The target is an HTH cro/C1-type domain-containing protein from Rhizobiaceae.

Target sequence: MEKDPSAALIVGQSLRDHLHASGLSTEQLATRLGIKQGAKMMNLITGRHYFPPDLIEAAVEALGIEPNHFTRAVLRQFFSEEAVDYMCKALSNGPPDTPDELADR

Starting nanobody, numbered sequentially along the chain: QVQLQESGGGLVQPGGSLRLSCAASGSIAGFDMLGWYRQDPGKGRELVALIIGESITNYAGSVKGRFTISRDNAKNTVYLEMSSLKPEDTAVYYCNAVKFLSRRSIRRFWGQGTQVTVSS

Modelled complex:
């Protein structure tokens, strides 16, 4: 894993954009995500903290976010672009048939 | 280097439940993706359930709401809880693990498979 603070900012911006479009307050979103501390919710929507991947489904459902794009953005907080490409393909189409296509030997 | 061994398959009646286990010979804490796939004779393997990292899950539409994937890092084991089983769930089930070593270096591991048969 290689953490990327700029990716957290992108996730935070996406959350803020979808909050605006949905009409939900930050407090209502926090309730739907099971977040009891308002400071924690604020840290996620500002991108100061990494968005937890286990909250993806709840956020998608609460805000009507397009799940593929949002999932990719959240994963980029922790994984390289190449790893996220592989993960997203596996999520969409099942496992690649090429077991060592880019292995360093 | 890492070996995966599935267990928990067998014969079950429609509507029944099974728990598949996939035991790893080493730590699973470092695996980036863990999954269950299944294969009908003469066909390719299809995704059943996938977990990315610790919590991102995805399921085939045909099993959504009936199957649950989980990982237990302390036991180095991946589980597939299967309920409301149907005859069309009959297949060989394979465990899969993926570790990203670098931007372009990927290691993939497969188990040998466990048969699940749903029949009256």
């Amino acid at each position: 894993m290689e953490k990327d603070p700029s990716a957290a900012l992108i996730v935070g911006q996406s959350l803020r954009d979808h909050l605006h479009a949905s009409g939900l307050s930050t407090e209502q979103l926090a309730t739907r995500l099971g977040i009891k501390q308002g400071a924690k919710m604020m840290n996620l929507i500002t991108g100061r903290h990494y968005f937890p991947p286990d909250l993806i489904e709840a956020a998608v459902e609460a805000l009507g976010i397009e799940p593929n794009h949002f999932t990719r953005a959240v994963l980029r907080q922790f994984f390289s672009e190449e790893a996220v490409d592989y993960m997203c393909k596996a999520l969409s189409n099942g496992p690649p048939d090429t077991p060592d296509e880019l292995a360093d030997r | 280097q890492v070996q995966l061994q599935e267990s928990g398959g067998g014969l079950v009646q429609p509507g029944g439940s099974l728990r598949l286990s996939c035991a790893a010979s080493g730590s699973i804490a470092g695996f980036d993706m863990l999954g269950w796939y299944r294969q009908d004779p003469g066909k390719g393997r299809e995704l059943v359930a996938l977990i990315i990292g610790e919590s991102i899950t995805n399921y085939a539409g045909s099993v959504k709401g009936r199957f649950t994937i989980s990982r237990d890092n302390a036991k180095n084991t991946v589980y597939l809880e299967m309920s409301s089983l149907k005859p069309e769930d009959t297949a060989v089930y394979y465990c899969n693990a993926v570790k990203f070593l670098s931007r372009r270096s990927i290691r993939r591991f497969w188990g040998q498979g466990t048969q699940v048969t749903v029949s009256s």

All structures and binding effects here are model predictions, not experimental findings.

## Round 1: R107Y/R108S

Is R107Y/R108S predicted to lose affinity relative to the starting design, our first baseline? No, affinity is roughly preserved. In the binder's CDR3, Arg107 only grazes target Ala103 and Asp104, and tyrosine finds no lasting partner. Arg108 rests against target Tyr86, which serine merely brushes. Neither arginine seems essential, and the baseline stays.

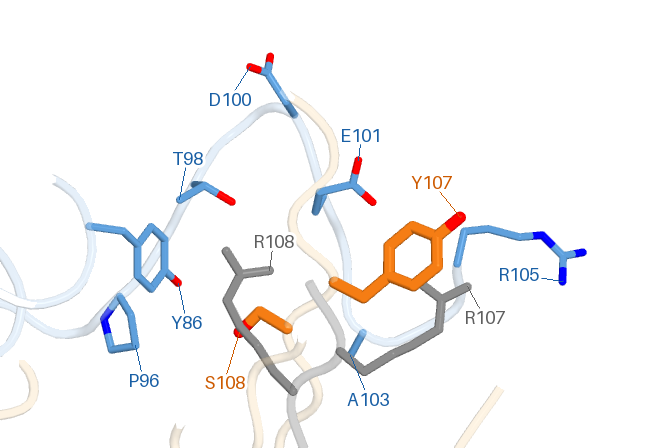
R107Y/R108S near target Tyr86 and Ala103, with old side chains in gray, new ones in orange and target residues in blue. Dashes in these pictures mark polar contacts in a single prediction; the discussion ignores those that don't recur across predictions.

## Round 2: L50Y/R103D

Does L50Y/R103D disrupt the modelled association? Yes, association is weakened. In the baseline, CDR2's Leu50 meets target Ala90, and CDR3's Arg103 skims target Glu82. The variant cannot be placed reliably, so crowding by tyrosine and repulsion by aspartate are only guesses. Neither mutation is kept.

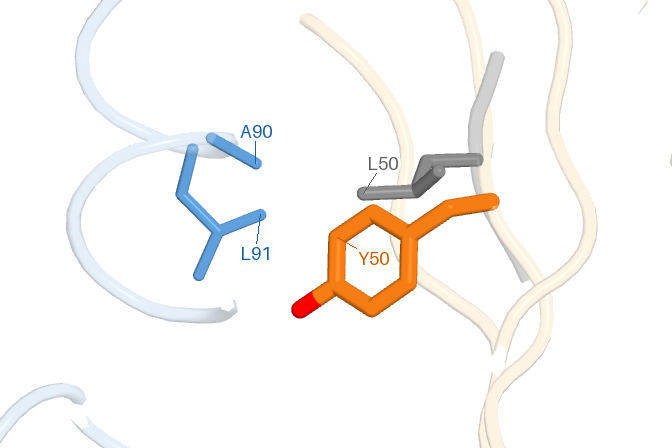
L50Y beside target Ala90 and Leu91.

## Round 3: M33V/N58Y

Does M33V/N58Y compromise predicted binding? Yes, it falls below the baseline and is dropped. CDR1's Met33 lies against target Tyr86 and Met87, and CDR2's Asn58 against target Leu91. Short, branched valine may lack methionine's reach, but the variant's position is too uncertain to tell.

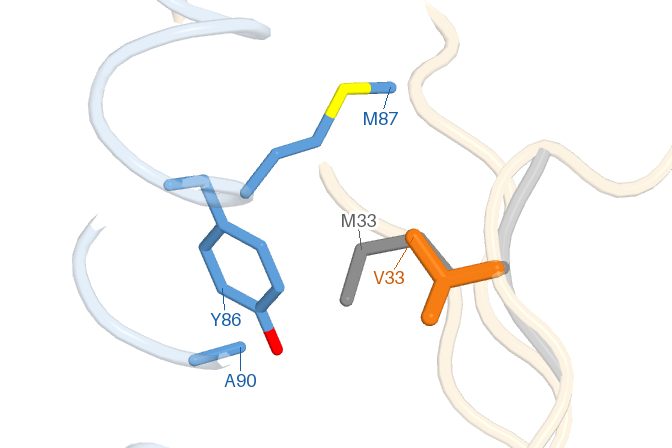
M33V, laid onto the baseline pose, near target Tyr86, Met87 and Ala90.

## Round 4: I56F/R108P

Is I56F/R108P expected to lose affinity? No, it gains affinity and becomes the baseline. In CDR2, the binder's Ile56 touches target Pro53 and Leu75; phenylalanine keeps these and adds target Ile56 and Thr71, plausibly filling a mostly nonpolar patch better. Pro108 has only a light hold on target Tyr86, where arginine sat firmly, and on Leu102. The binder also shifts, bringing its Ile52 to target Leu75 and its Tyr37 and Trp110 to target Pro96. Either mutation could contribute.

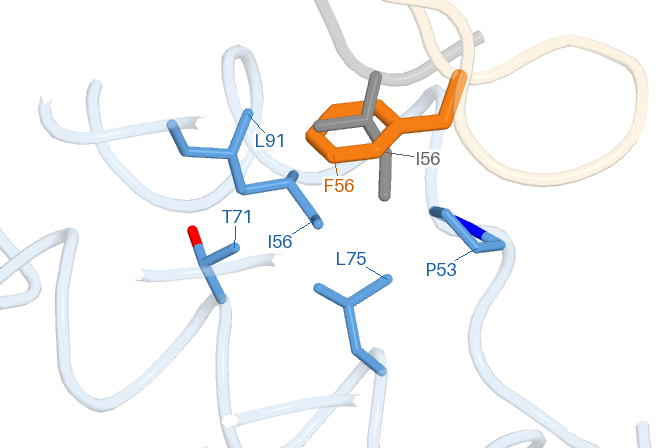
I56F among target Pro53, Ile56, Thr71 and Leu75.

## Round 5: L50W/F100S/S105I

Does L50W/F100S/S105I disrupt the predicted association? Yes, severely, so the baseline stands. Binder Leu50 contacts target Ala90 and Leu91, CDR3's Phe100 covers target Ala83, Tyr86 and Met87, and Ser105 has no regular partner. No dependable pose emerges. Tryptophan may be too bulky, and serine cannot replace a large hydrophobic ring.

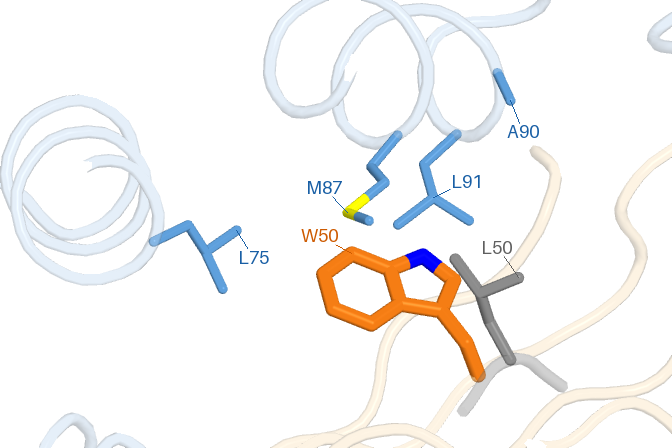
L50W near target Met87, Ala90 and Leu91.

## Round 6: D32Q/S55G/N58K

Does D32Q/S55G/N58K compromise computed binding? No, it is an improvement, and all three carry forward. CDR1's residue 32 stays against target Phe79, residue 58 stays against target Leu91, and CDR2's residue 55 remains unengaged. Elsewhere, binder Met33 gains target Ala90 and Pro108 gains target Asp97, while Arg103 loosens from target Glu82. Neutral glutamine may suit a phenyl ring better than aspartate does, but the contacts give no clear explanation.

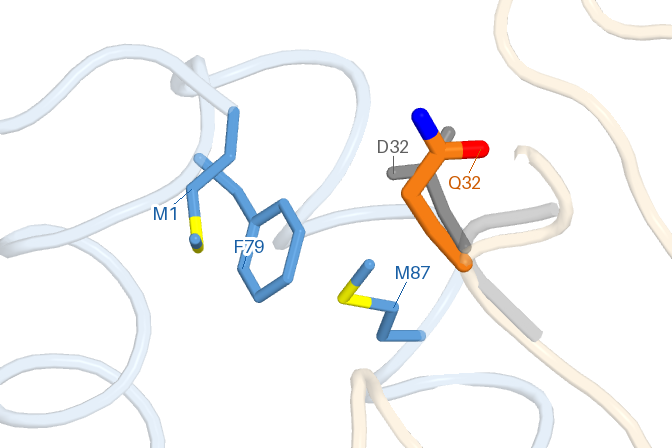
D32Q near target Met1 and Phe79.

## Round 7: M33L/G53F/G55Y

Does M33L/G53F/G55Y lose affinity in the model? Yes, a great deal, and it is discarded. Leu33 keeps target Tyr86 but gives up methionine's contacts with Met87 and Ala90. In CDR2, Gly53 had grazed target Phe79, whereas phenylalanine meets Met1; Tyr55 only skims target Asp54. Binder Ile52 also loses target Leu91, and Phe56 loses target Leu75. Central hydrophobic packing appears to be traded for peripheral contacts.

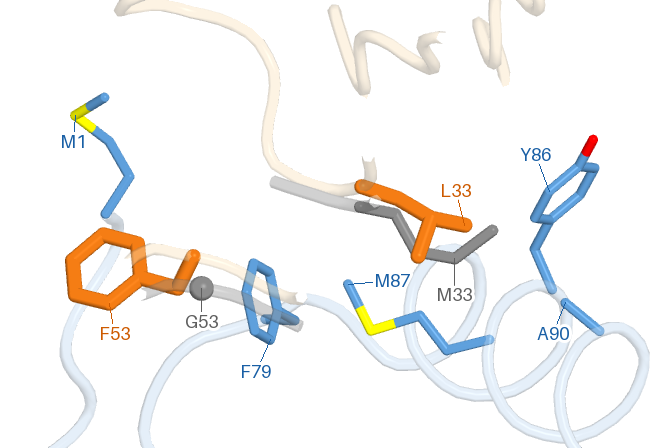
M33L/G53F with target Met1, Phe79, Tyr86, Met87 and Ala90.

## Round 8: L50S/F56Y

Is L50S/F56Y predicted to disrupt association? Yes, association suffers, and the baseline is unchanged. Serine hardly reaches target Leu91, which Leu50 met closely. Tyr56 retains target Pro53 and Ile56 but loses Thr71 and Leu75. Both mutations put a hydroxyl near nonpolar surface, a possible reason for the loss.

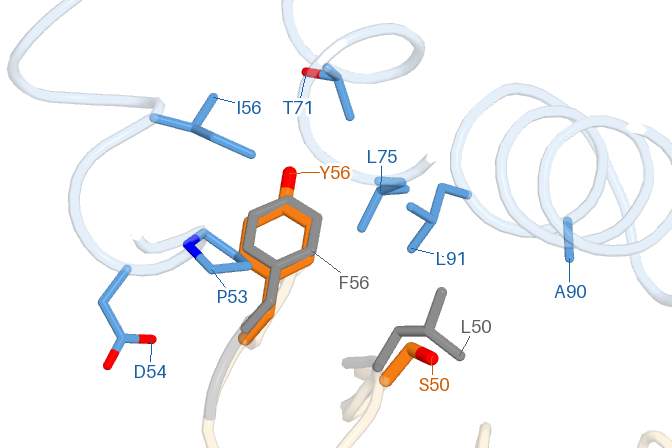
L50S/F56Y near target Pro53, Ile56, Thr71, Leu75 and Leu91.

## Round 9: F56N/I106G

Does F56N/I106G compromise predicted binding? Yes, badly, and neither is retained. Small, polar asparagine replaces the ring in the target's Pro53 patch, while glycine removes the CDR3 side chain that leans on target Tyr86. The model cannot settle on an arrangement, perhaps because two separate hydrophobic supports vanish together.

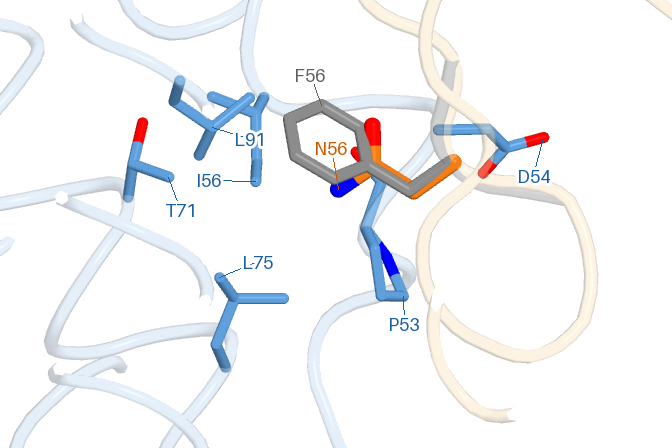
F56N, laid onto the baseline pose, near target Pro53, Ile56, Thr71 and Leu75.

## Round 10: I52L/R103S

Is I52L/R103S expected to lose affinity? No, affinity is about the same, so the baseline stays. In CDR2, Leu52 keeps isoleucine's contacts with target Leu75, Phe79 and Met87, though not Leu91. Ser103 gives up only a glancing touch on target Glu82. An aliphatic side chain of equal size seems acceptable at 52, and Arg103 looks dispensable.

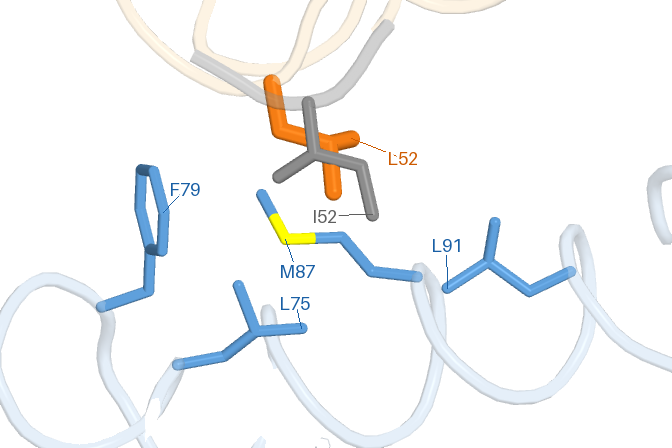
I52L among target Leu75, Phe79, Met87 and Leu91.

## Round 11: L50Y/F100Y

Does L50Y/F100Y disrupt the computed association? Yes, strongly, and the pair is rejected. Tyrosines replace binder Leu50, next to target Leu91, and Phe100, over target Ala83, Tyr86 and Met87. Extra bulk and buried hydroxyls could be costly, but there is no trustworthy pose to check this against.

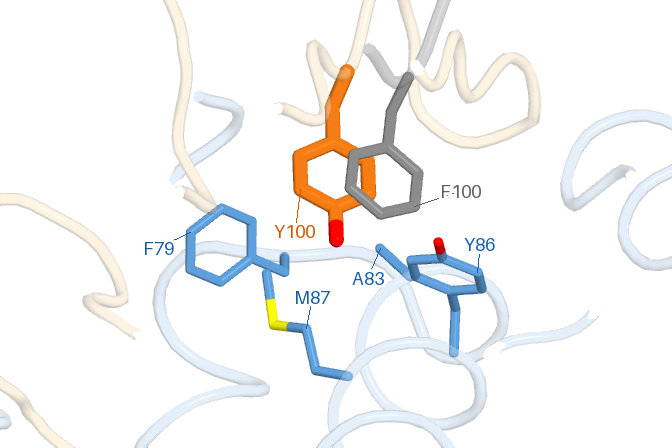
F100Y near target Ala83, Tyr86 and Met87.

## Round 12: G53M/R103D

Does G53M/R103D compromise modelled binding? No, it improves on the baseline and replaces it. Where glycine only brushed target Phe79, flexible, nonpolar Met53 settles against target Pro53, Phe78 and Phe79, although binder Ile52 loses Phe79. Asp103 drops arginine's faint contact with target Glu82 and makes no stable new one. Methionine is the likelier source of the gain, though it is not tested alone. Aspartate's tolerance here also points suspicion at L50Y in round 2.

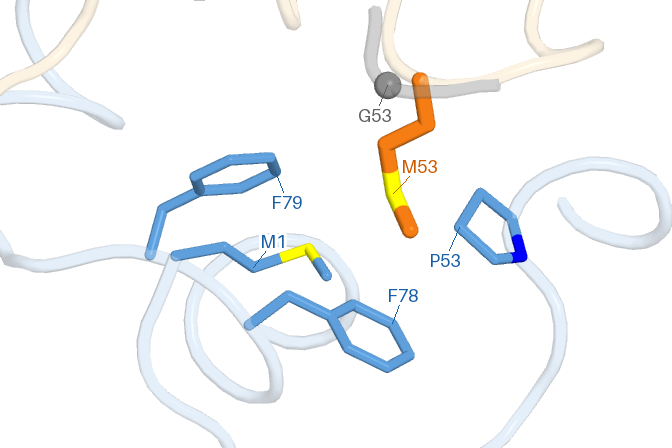
G53M with target Pro53, Phe78 and Phe79.

## Round 13: I52F/F56L

Is I52F/F56L predicted to lose affinity? Yes, the loss is large, and the baseline holds. Phe52 meets the same target Met87 and Leu91 as isoleucine, but Leu56 retains only target Pro53, losing Ile56, Thr71 and Leu75. The binder's framework Trp110 also loses its hydrogen bond to the target Asp97 backbone. A ring at 52 apparently cannot make up for one removed from 56.

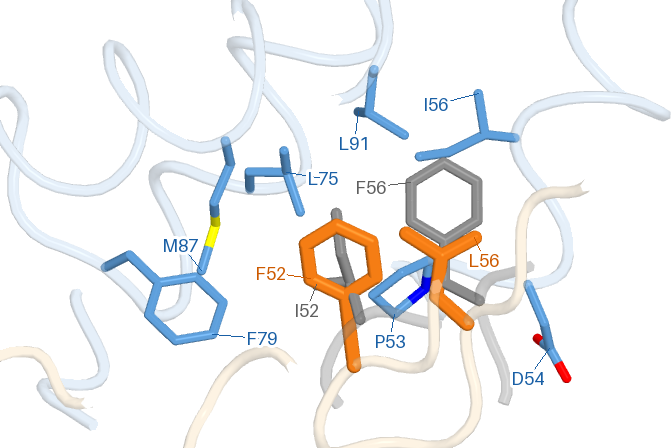
I52F/F56L near target Pro53, Ile56, Leu75, Met87 and Leu91.

## Round 14: G55D/F56I

Does G55D/F56I disrupt the predicted association? Yes, association weakens, and both are set aside. Gly55 barely reached target Asp54, but aspartate presses a like charge against it, which is probably repulsive. Isoleucine at 56 shrinks phenylalanine's footprint to target Pro53. Binder Arg104 also loses its salt bridge to target Glu82, and new framework contacts with target Asn93 and Pro96 seem not to compensate.

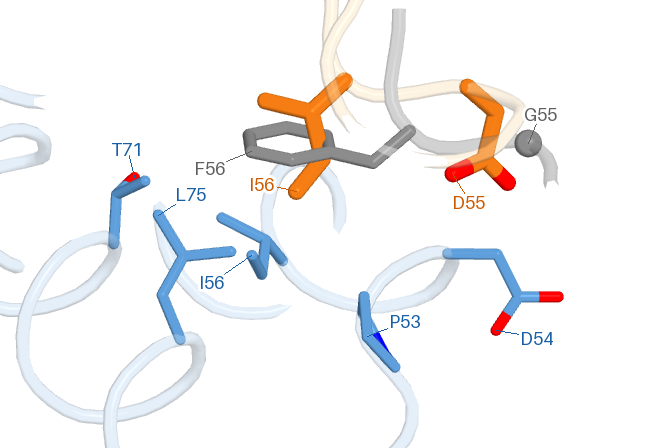
G55D/F56I near target Pro53, Asp54, Ile56 and Leu75.

## Round 15: Q32D/M53G

Does Q32D/M53G compromise computed binding? Yes, it trails the baseline, so Gln32 and Met53 remain. Asp32 keeps target Phe79 but loses glutamine's contact with target Met1, and Gly53 vacates target Pro53, Phe78 and Phe79. Because Asp103 is still present, this double reversion supports the value of Gln32, Met53 or both.

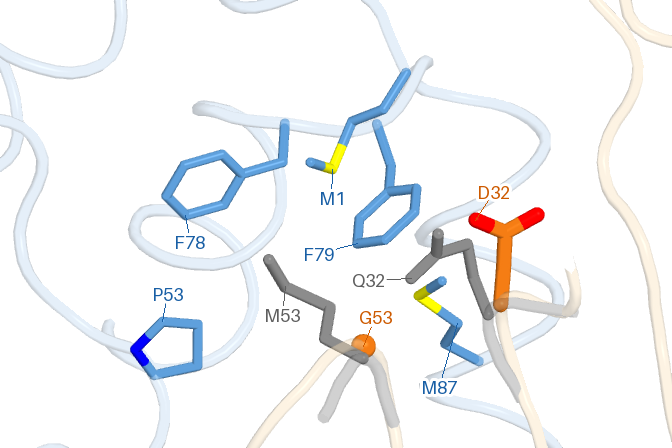
Q32D/M53G with target Met1, Pro53, Phe78 and Phe79.

## Round 16: M33G/F100Y

Is M33G/F100Y expected to lose affinity? Yes, sharply, and it goes no further. Glycine abandons Met33's contacts with target Tyr86, Met87 and Ala90. Tyr100 keeps target Ala83 and Met87 but exchanges Tyr86 for Phe79, and binder Trp110's hydrogen bond disappears. Uncovering target Tyr86 at both positions is a plausible cause.

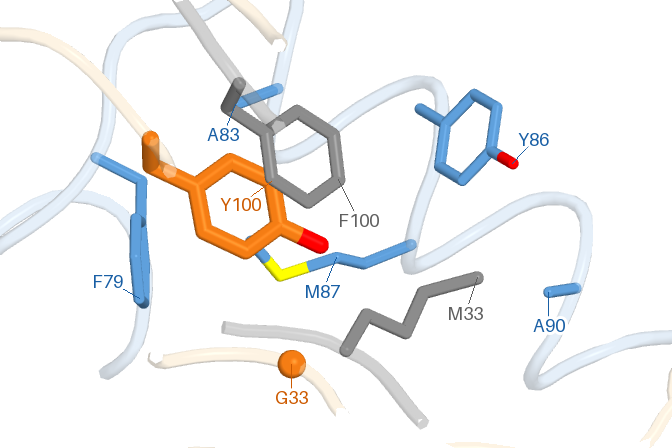
M33G/F100Y near target Phe79, Ala83, Tyr86, Met87 and Ala90.

## Round 17: F56Y/V98F

Does F56Y/V98F disrupt the modelled association? Yes, by a wide margin, leaving the baseline in place. Tyr56 preserves phenylalanine's contacts except target Thr71, and CDR3's Phe98 meets target Tyr86 just as valine does. These small differences hardly explain the drop. Added bulk may unseat the binder, whose Pro108 and Trp110 lose contacts along target Asp97 to Pro99.

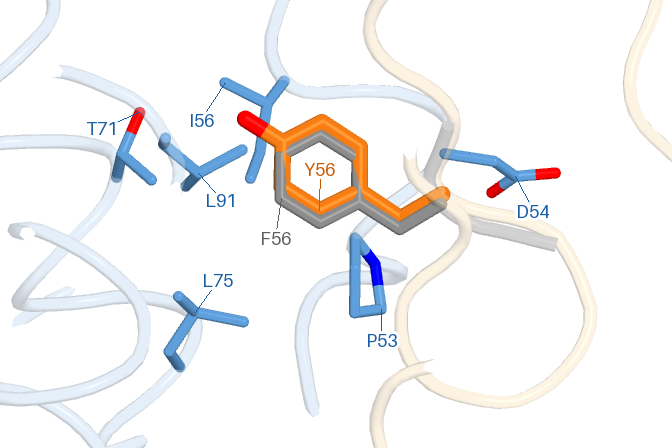
F56Y among target Pro53, Ile56, Thr71 and Leu75.

## Round 18: L50Y/K58S/I106V

Does L50Y/K58S/I106V compromise predicted binding? Yes, it does worse and is not adopted. Binder Leu50 and Lys58 both lie against target Leu91; tyrosine disengages and serine scarcely reaches it. Val106 keeps isoleucine's contact with target Tyr86. Leaving Leu91 less covered may be the cost, along with the loss of binder Trp110's hydrogen bond.

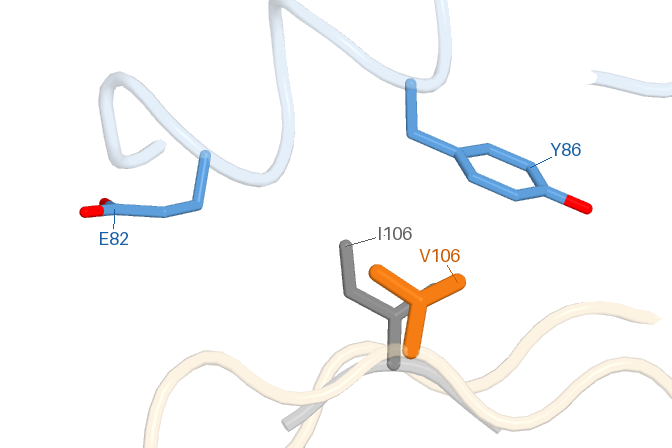
I106V near target Glu82 and Tyr86.

## The resulting design

The best design comes from round 12 and carries D32Q/G53M/S55G/I56F/N58K/R103D/R108P. It is predicted to bind far better than the start, with moderate confidence in the interface.

Final sequence: QVQLQESGGGLVQPGGSLRLSCAASGSIAGFQMLGWYRQDPGKGRELVALIIMEGFTKYAGSVKGRFTISRDNAKNTVYLEMSSLKPEDTAVYYCNAVKFLSDRSIRPFWGQGTQVTVSS

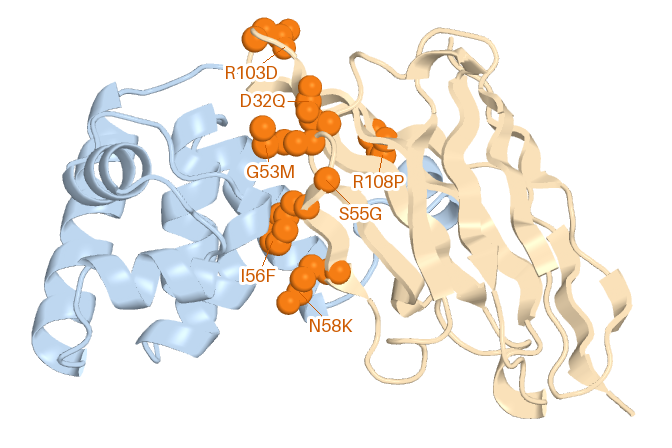
The final complex, with the target in pale blue, the binder in pale orange and side chains changed from the start as orange spheres.

## What the target wants

The predictions favor closely fitted hydrophobic side chains against the target's helices, though every mutation was judged alongside others. Binder position 56 prefers phenylalanine, spanning target Pro53, Ile56, Thr71 and Leu75, with methionine at 53 covering target Phe78 and Phe79 and neutral Gln32 beside Phe79. Binder Met33, Val98, Phe100 and Ile106 surround target Tyr86, while Leu50, Ile52 and the long chain of Lys58 cover target Leu91. Leucine also appears acceptable at 52.

At the edges, binder Trp110 hydrogen-bonds to the target Asp97 backbone, and Lys64 and Arg104 pair with target Glu57 and Glu82, although none of these three is varied. Binder positions 103 and 107 seem permissive.

The predictions disfavor variants with aromatics or serine at binder position 50, shorter side chains at 33, any tested replacement for Phe56 or Phe100, bulky rings at 52 or 98, or a negative charge at 55 beside target Asp54.